Student: The target is a bacterial four helix bundle protein: MNSQKIRNFKNLRIWQESIELVEEIYRITKKFPKEELYGIVNQIRRSAVSLPSNIAEGFVRYHNKEFRQFLFIALASSAEVETQLIVSSKLKYITKQKLDELSENIDKLNRMIMTLIKRL

The starting nanobody, numbered sequentially along its chain, is: QVQLVESGGGLVQAGASLRLSCAASGSFFGIIILLMGWYRQAPGKQRELVAAIDSETGSTNYADSVKGRFTISRDRAKNMVYLQMNSLKPEDTAVYYCNFILQRGTRFSNSWGQGTQVTVSS

Here is the predicted structure of the unmutated complex.
Amino acid sequence: MNSQKIRNFKNLRIWQESIELVEEIYRITKKFPKEELYGIVNQIRRSAVSLPSNIAEGFVRYHNKEFRQFLFIALASSAEVETQLIVSSKLKYITKQKLDELSENIDKLNRMIMTLIKRL
Amino acid sequence: QVQLVESGGGLVQAGASLRLSCAASGSFFGIIILLMGWYRQAPGKQRELVAAIDSETGSTNYADSVKGRFTISRDRAKNMVYLQMNSLKPEDTAVYYCNFILQRGTRFSNSWGQGTQVTVSS
């Protein structure tokens, strides 16, 4: 009997890297002004969590065509995160140095996602 | 810039059907449409994916809660996406949002409509 391999999204590097991004977003946004809790803090945390969530959901669907679609959604979510980080830097909630660091991590993650998309 | 406008929402009774339409306008020069889809958001809940369609291949994807009842389709020539909603239930009540995922060069983006209300009464 041929059985399907049991797949675990936790072993995907793109998932692991996106979880690390979420952790960093939560860490830095703890320091944002309290009036932003339901503003940019809420928005950026939601966008960041969407990234590993869509990678995981696409992965468990088993069909490459569905996985590919969820990876497109993840790429769009990462663009929202970067935009919100740029706004956060312009508002002086994070340093320019922190923005550059996170943007570089996002670029790396996007390239990894695009590489996977091309094989699907 | 691409702008999306939804239509077709309304108030209906359980078991009824509705067809949502999403029209895209604006300049598509240099823009690739990767994915077209429908999301919904009920009060107090997070926005969720309902259905998506790959712009190039036409492959579809549905949330489990709508499989067999909803059908997504597109008109590539007109840059339109549709959601046929059959056998509507009160739990389908939400604001429905059209979404395009776009690529311009190496950059990706979401384009969202303003949403259309669907209300299903028992």
């Amino acid at each position: 009997m041929n059985s399907q391999k049991i797949r675990n999204f936790k072993n995907l590097r793109i998932w692991q890297e996106s979880i690390e991004l979420v952790e960093e977003i939560y860490r830095i946004t703890k320091k944002f002004p309290k009036e932003e809790l339901y503003g940019i803090v809420n928005q950026i945390r939601r966008s960041a969590v969407s990234l590993p969530s869509n990678i995981a959901e696409g992965f468990v669907r088993y069909h490459n065509k569905e996985f590919r679609q969820f990876l497109f959604i993840a790429l769009a979510s990462s663009a929202e995160v970067e935009t919100q980080l740029i706004v956060s830097s312009k508002l002086k909630y994070i340093t320019k140095q922190k923005l550059d660091e996170l943007s570089e991590n996002i670029d790396k993650l996007n390239r990894m996602i695009m590489t996977l998309i091309k094989r699907l | 810039q691409v702008q999306l406008v939804e239509s077709g929402g309304g108030l209906v009774q359980a078991g009824a059907s509705l067809r949502l339409s999403c029209a895209a306008s604006g300049s598509f020069f240099g823009i690739i449409i990767l994915l077209m889809g429908w999301y919904r958001q009920a009060p107090g809940k997070q926005r969720e994916l309902v259905a998506a369609i790959d712009s190039e291949t036409g492959s579809t994807n549905y949330a489990d809660s709508v499989k067999g009842r909803f059908t997504i389709s597109r008109d590539r020539a007109k840059n339109m996406v549709y959601l046929q909603m059959n056998s509507l239930k009160p739990e389908d009540t939400a604001v429905y949002y059209c979404n395009f995922i776009l690529q311009r060069g190496t950059r990706f983006s979401n384009s969202w409509g303003q949403g259309t209300q669907v209300t299903v009464s028992s």

Tutor: All structures and binding effects here are computed rather than measured.

Student: The first round puts glutamate in place of the binder's Phe29, a CDR1 residue with no lasting target contact. What happens?

Tutor: Predicted affinity rises, and Glu29 enters the working design. It makes no steady contact either, so the interface doesn't explain the gain.

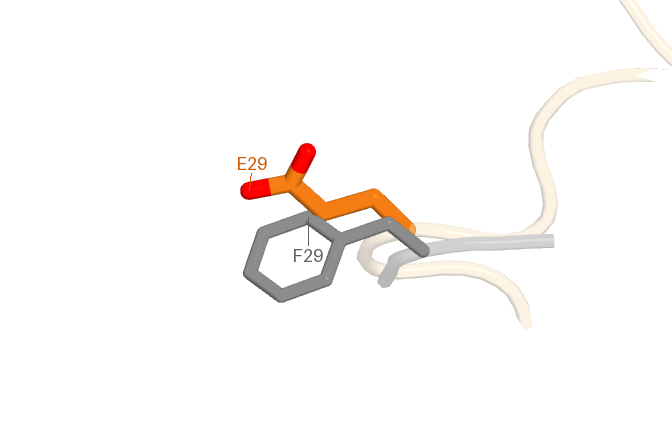
Glutamate in place of Phe29, with old side chains gray, new ones orange and target residues blue, though none is near enough to draw here. The close-ups each come from a single predicted structure, whose polar contacts are dashed; the text counts only contacts that most of the models share.

Student: What about tyrosine in place of Arg107 and proline in place of Asn110, in CDR3? Arg107 has no regular partner; Asn110 hydrogen-bonds to the target's Glu80.

Tutor: The calculation strongly disfavors the pair. Tyr107 finds no partner, while Pro110 rests against the target's Ala76 and Glu80. Proline cannot donate a hydrogen bond, which may account for the loss.

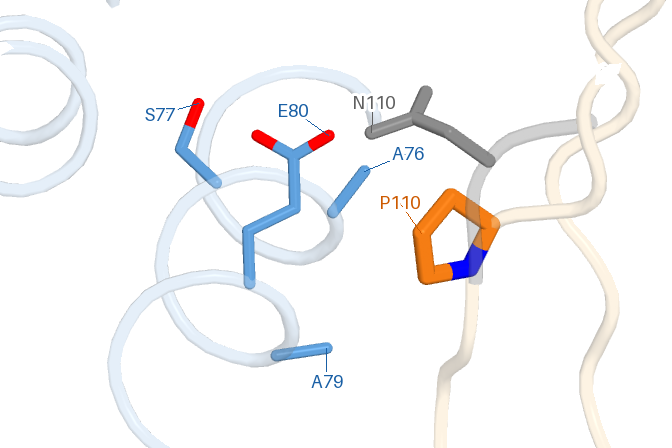
Proline in place of Asn110, beside target Ala76, Ser77, Ala79 and Glu80.

Student: And aspartate in place of Ser59, with asparagine in place of Ile101? In CDR2, Ser59 touches the target's Lys65 and forms a backbone hydrogen bond with its Gln69. Ile101, in CDR3, sits against target Phe72, Ile73 and Ala76.

Tutor: That ranks far lower. Asp59 keeps serine's contacts and binder Leu35 reaches Phe72, but Asn101 only grazes its three neighbors. A polar amide probably suits this hydrophobic patch poorly.

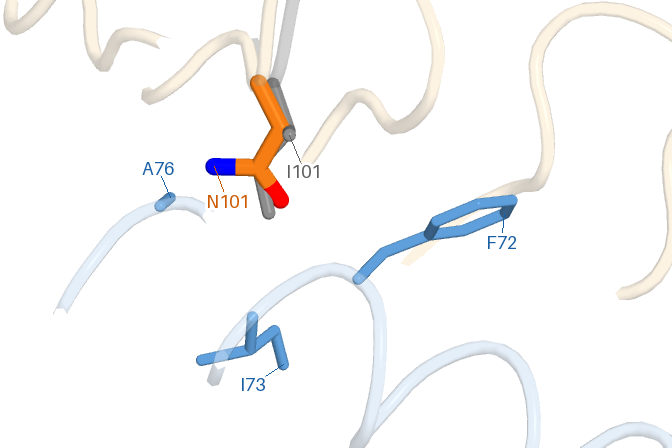
Asparagine in place of Ile101, with target Phe72, Ile73 and Ala76.

Student: Suppose we put glycine in place of Arg107 and arginine in place of Asn110, Glu80's partner?

Tutor: Predicted affinity falls steeply. Gly107 has no steady contact. Arg110 forms a salt bridge with target Glu80, hydrogen-bonds to Ser77 and touches Ala76, but the binder shifts position. Arginine may be too long, although both rounds that replace Asn110 also remove Arg107, so the cause is uncertain.

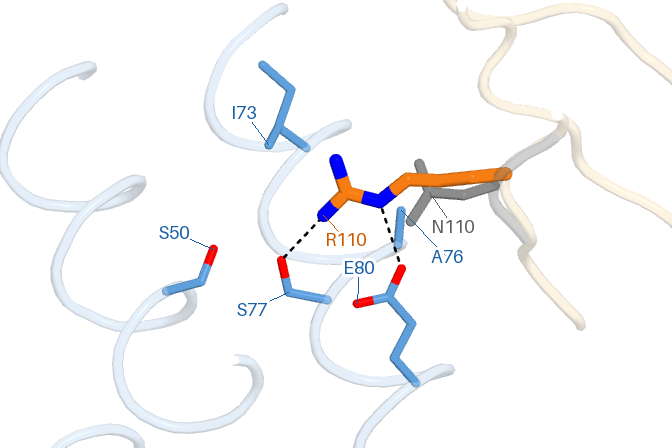
Arginine in place of Asn110, near target Ala76, Ser77 and Glu80.

Student: How about asparagine in place of Ala52 and tyrosine in place of Ser59? Ala52, in CDR2, brushes target Gln69; Ser59 meets Lys65 and Gln69.

Tutor: The rank is essentially unchanged, so neither is kept. Tyr59 adds contact with target Glu66, Asn52 skims Gln69 and Ile73, and binder Leu35 reaches Phe72. However, the binder's Leu49 leaves target Phe70, and its Asn61 loses a hydrogen bond to target Arg61. Gains and losses seem to cancel.

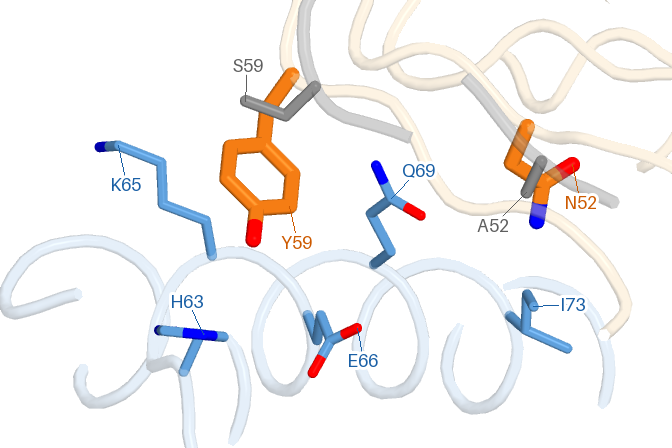
Tyrosine in place of Ser59 and asparagine in place of Ala52, near target Lys65, Glu66, Gln69 and Ile73.

Student: Next comes isoleucine in place of Asn61, with arginine in place of Ile101. Asn61, in CDR2, bonds to target Arg61 and touches Glu66 and Phe70; Ile101 covers the hydrophobic patch.

Tutor: This is heavily disfavored, and no reliable binding arrangement emerges. Removing a hydrogen-bonding group or pushing a charge into that patch could each be responsible.

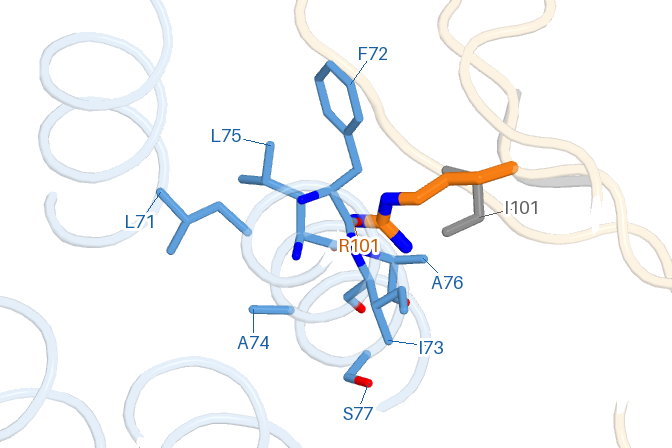
Arginine in place of Ile101, overlaid on the earlier pose near target Phe72, Ile73 and Ala76.

Student: What does tyrosine in place of Ile53 do? That CDR2 residue hardly reaches target Gln69.

Tutor: It is predicted to destabilize the complex. Tyr53 is just as marginal to the interface, so the contacts offer no explanation.

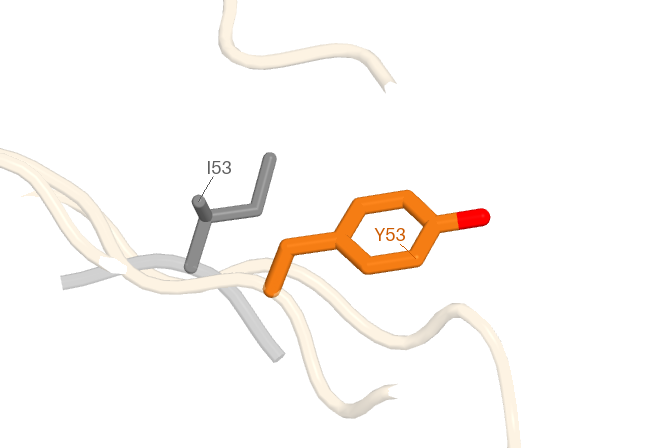
Tyrosine in place of Ile53, with no target residue close enough to draw.

Student: And valine in place of Leu34, plus alanine in place of Ser109? Leu34, in CDR1, leans on target Phe72; Ser109, in CDR3, grazes Ala76.

Tutor: The calculation favors them, and both join the working design. Each keeps its predecessor's contact, and the binder's Phe108 now also meets Phe72. Perhaps the smaller valine lets the loops settle around that ring.

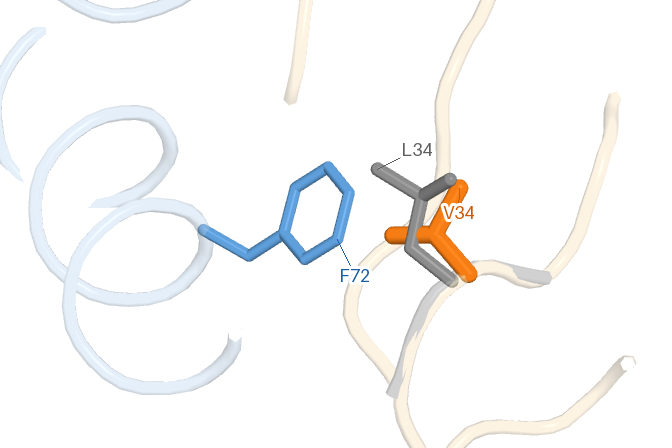
Valine in place of Leu34, beside target Phe72.

Student: Phe108, in CDR3, now touches target Phe72, Leu75 and Met114. What about leucine in place of Phe108?

Tutor: Predicted affinity falls. Leu108 retains Phe72 and Leu75 but misses Met114, suggesting that the larger ring is needed to span all three.

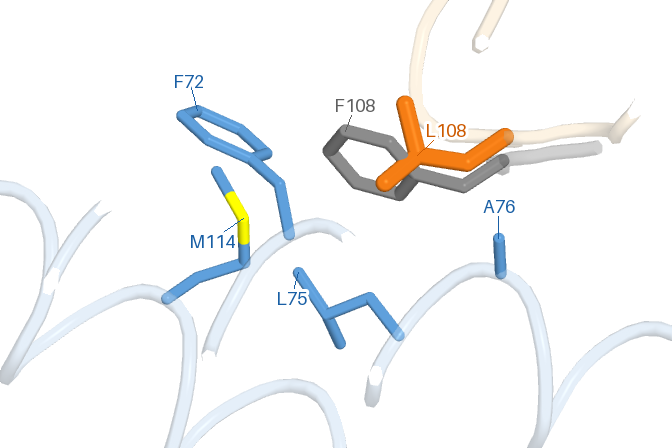
Leucine in place of Phe108, with target Phe72, Leu75, Ala76 and Met114.

Student: How do threonine in place of Ile32, in CDR1, and aspartate in place of Thr57, in CDR2, fare? Neither original residue contacts the target consistently.

Tutor: They are predicted to stabilize the complex, and both are carried forward. Asp57 forms a salt bridge with target Lys65, and binder Ser59 gains another hydrogen bond to Gln69. The charge pairing is a plausible reason, though Thr32 could contribute without touching the target.

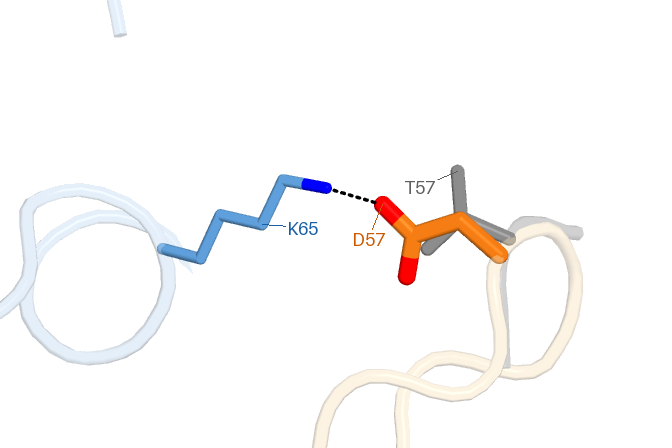
Aspartate in place of Thr57, next to target Lys65.

Student: Elsewhere in CDR2, what about isoleucine in place of Asp54 and lysine in place of Thr60? Asp54 makes a salt bridge with target Arg68; Thr60 lightly touches Glu66 and Gln69.

Tutor: The design ranks much lower. Ile54 lies against Arg68 and Gln69, while Lys60 has no stable partner. Binder Glu56 takes over Arg68, but Asp57 loses Lys65, and Leu35 and Leu49 lose target Ile73 and Phe70. Removing the acid may unsettle the surrounding interface.

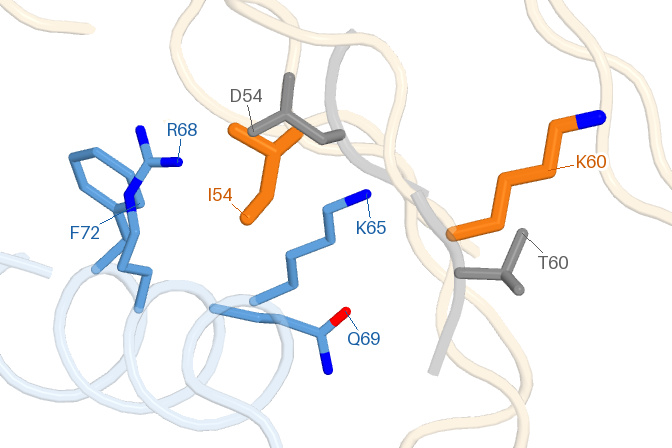
Isoleucine in place of Asp54 and lysine in place of Thr60, near target Lys65, Arg68 and Gln69.

Student: And arginine in place of Asn61 alone? The asparagine currently bonds to target Arg61 and touches Glu66.

Tutor: Predicted affinity drops sharply. The new arginine hydrogen-bonds to target Gln69 and touches Phe70, but sits near the target's own Arg61, while binder Leu49 loses Phe70. Charge repulsion and added bulk are likely causes.

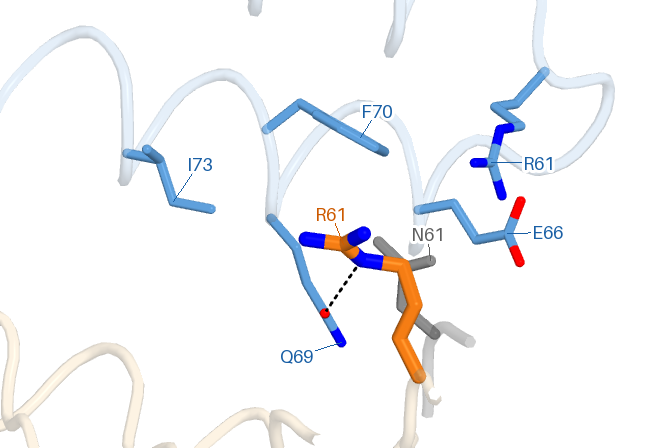
Arginine in place of Asn61, with target Arg61, Glu66, Gln69 and Phe70.

Student: What of phenylalanine in place of Val34 and tyrosine in place of Asp57? Their respective target partners are Phe72 and Lys65.

Tutor: These changes are predicted to destabilize the complex greatly. Phe34 still meets Phe72, but binder Phe108 no longer does, and Leu49 leaves Phe70. Tyr57 lies along Lys65 and Arg68 without a salt bridge, though binder Glu56 pairs with Arg68. The binder's Lys67 also nears the like-charged target Arg61. Crowding and the lost acid may both matter.

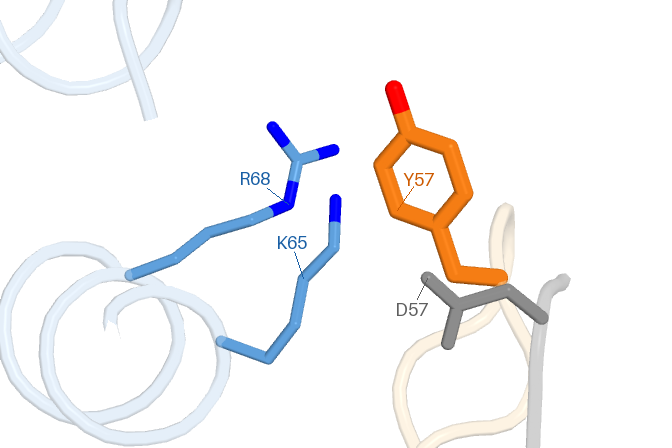
Tyrosine in place of Asp57, beside target Lys65 and Arg68.

Student: Consider glutamate in place of Asp54 and aspartate in place of Asn61, the partners of target Arg68 and Arg61. How does that rank?

Tutor: Far lower, with no trustworthy model of the complex. Acids facing arginines sound suitable, but glutamate may be too long, or Asp61 may repel target Glu66. The two effects cannot be separated.

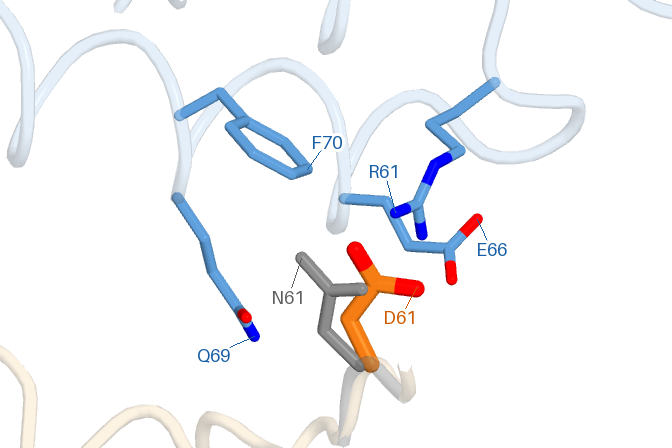
Aspartate in place of Asn61, overlaid on the earlier pose near target Arg61, Glu66, Gln69 and Phe70.

Student: And serine in place of Ala109, which just brushes target Ala76?

Tutor: Predicted affinity holds about level, and alanine stays. Serine makes the same faint contact. This reversal suggests that Val34 supplied the earlier gain when the two changed together.

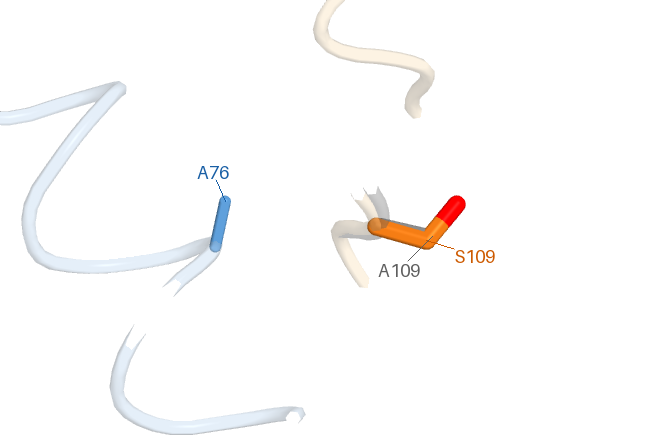
Serine in place of Ala109, beside target Ala76.

Student: Which design is best overall?

Tutor: The working design, carrying Glu29, Thr32, Val34, Asp57 and Ala109. It ranks far above the start, with a confidently predicted interface: QVQLVESGGGLVQAGASLRLSCAASGSFEGITIVLMGWYRQAPGKQRELVAAIDSEDGSTNYADSVKGRFTISRDRAKNMVYLQMNSLKPEDTAVYYCNFILQRGTRFANSWGQGTQVTVSS

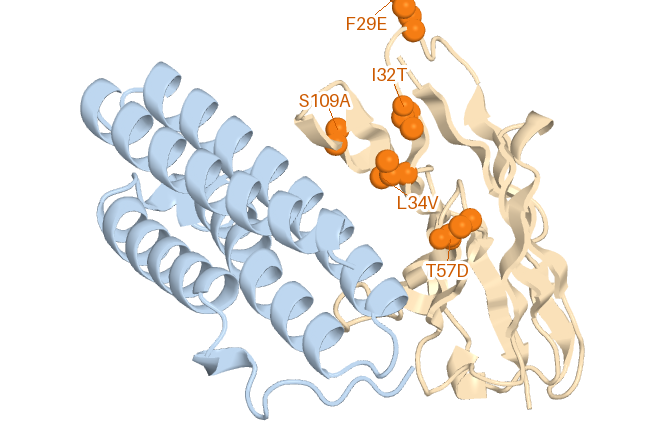
The final complex, with the target pale blue, the binder pale orange and changed side chains as orange spheres.

Student: So what does this target want from a binder?

Tutor: The predictions favor hydrophobic cover for the target's Phe72, Ile73, Leu75, Ala76 and Met114, supplied by a compact Val34, aliphatic Leu35 and Ile101, and aromatic Phe108. Framework Leu49 covers target Phe70.

They also favor short acids at binder positions 54 and 57, facing target Arg68 and Lys65. Neutral hydrogen bonders complete the interface: binder Ser59 with Gln69, Asn61 with Arg61, and Asn110 with Glu80. Away from the target, glutamate is preferred to phenylalanine at binder position 29.

The calculations argue against arginine at binder position 61, leucine at 108 and tyrosine at 53. Less certainly, because those changes come in pairs, they discourage polar residues at 101, bulk at 34, and replacing Asp54, Asp57 or Asn110.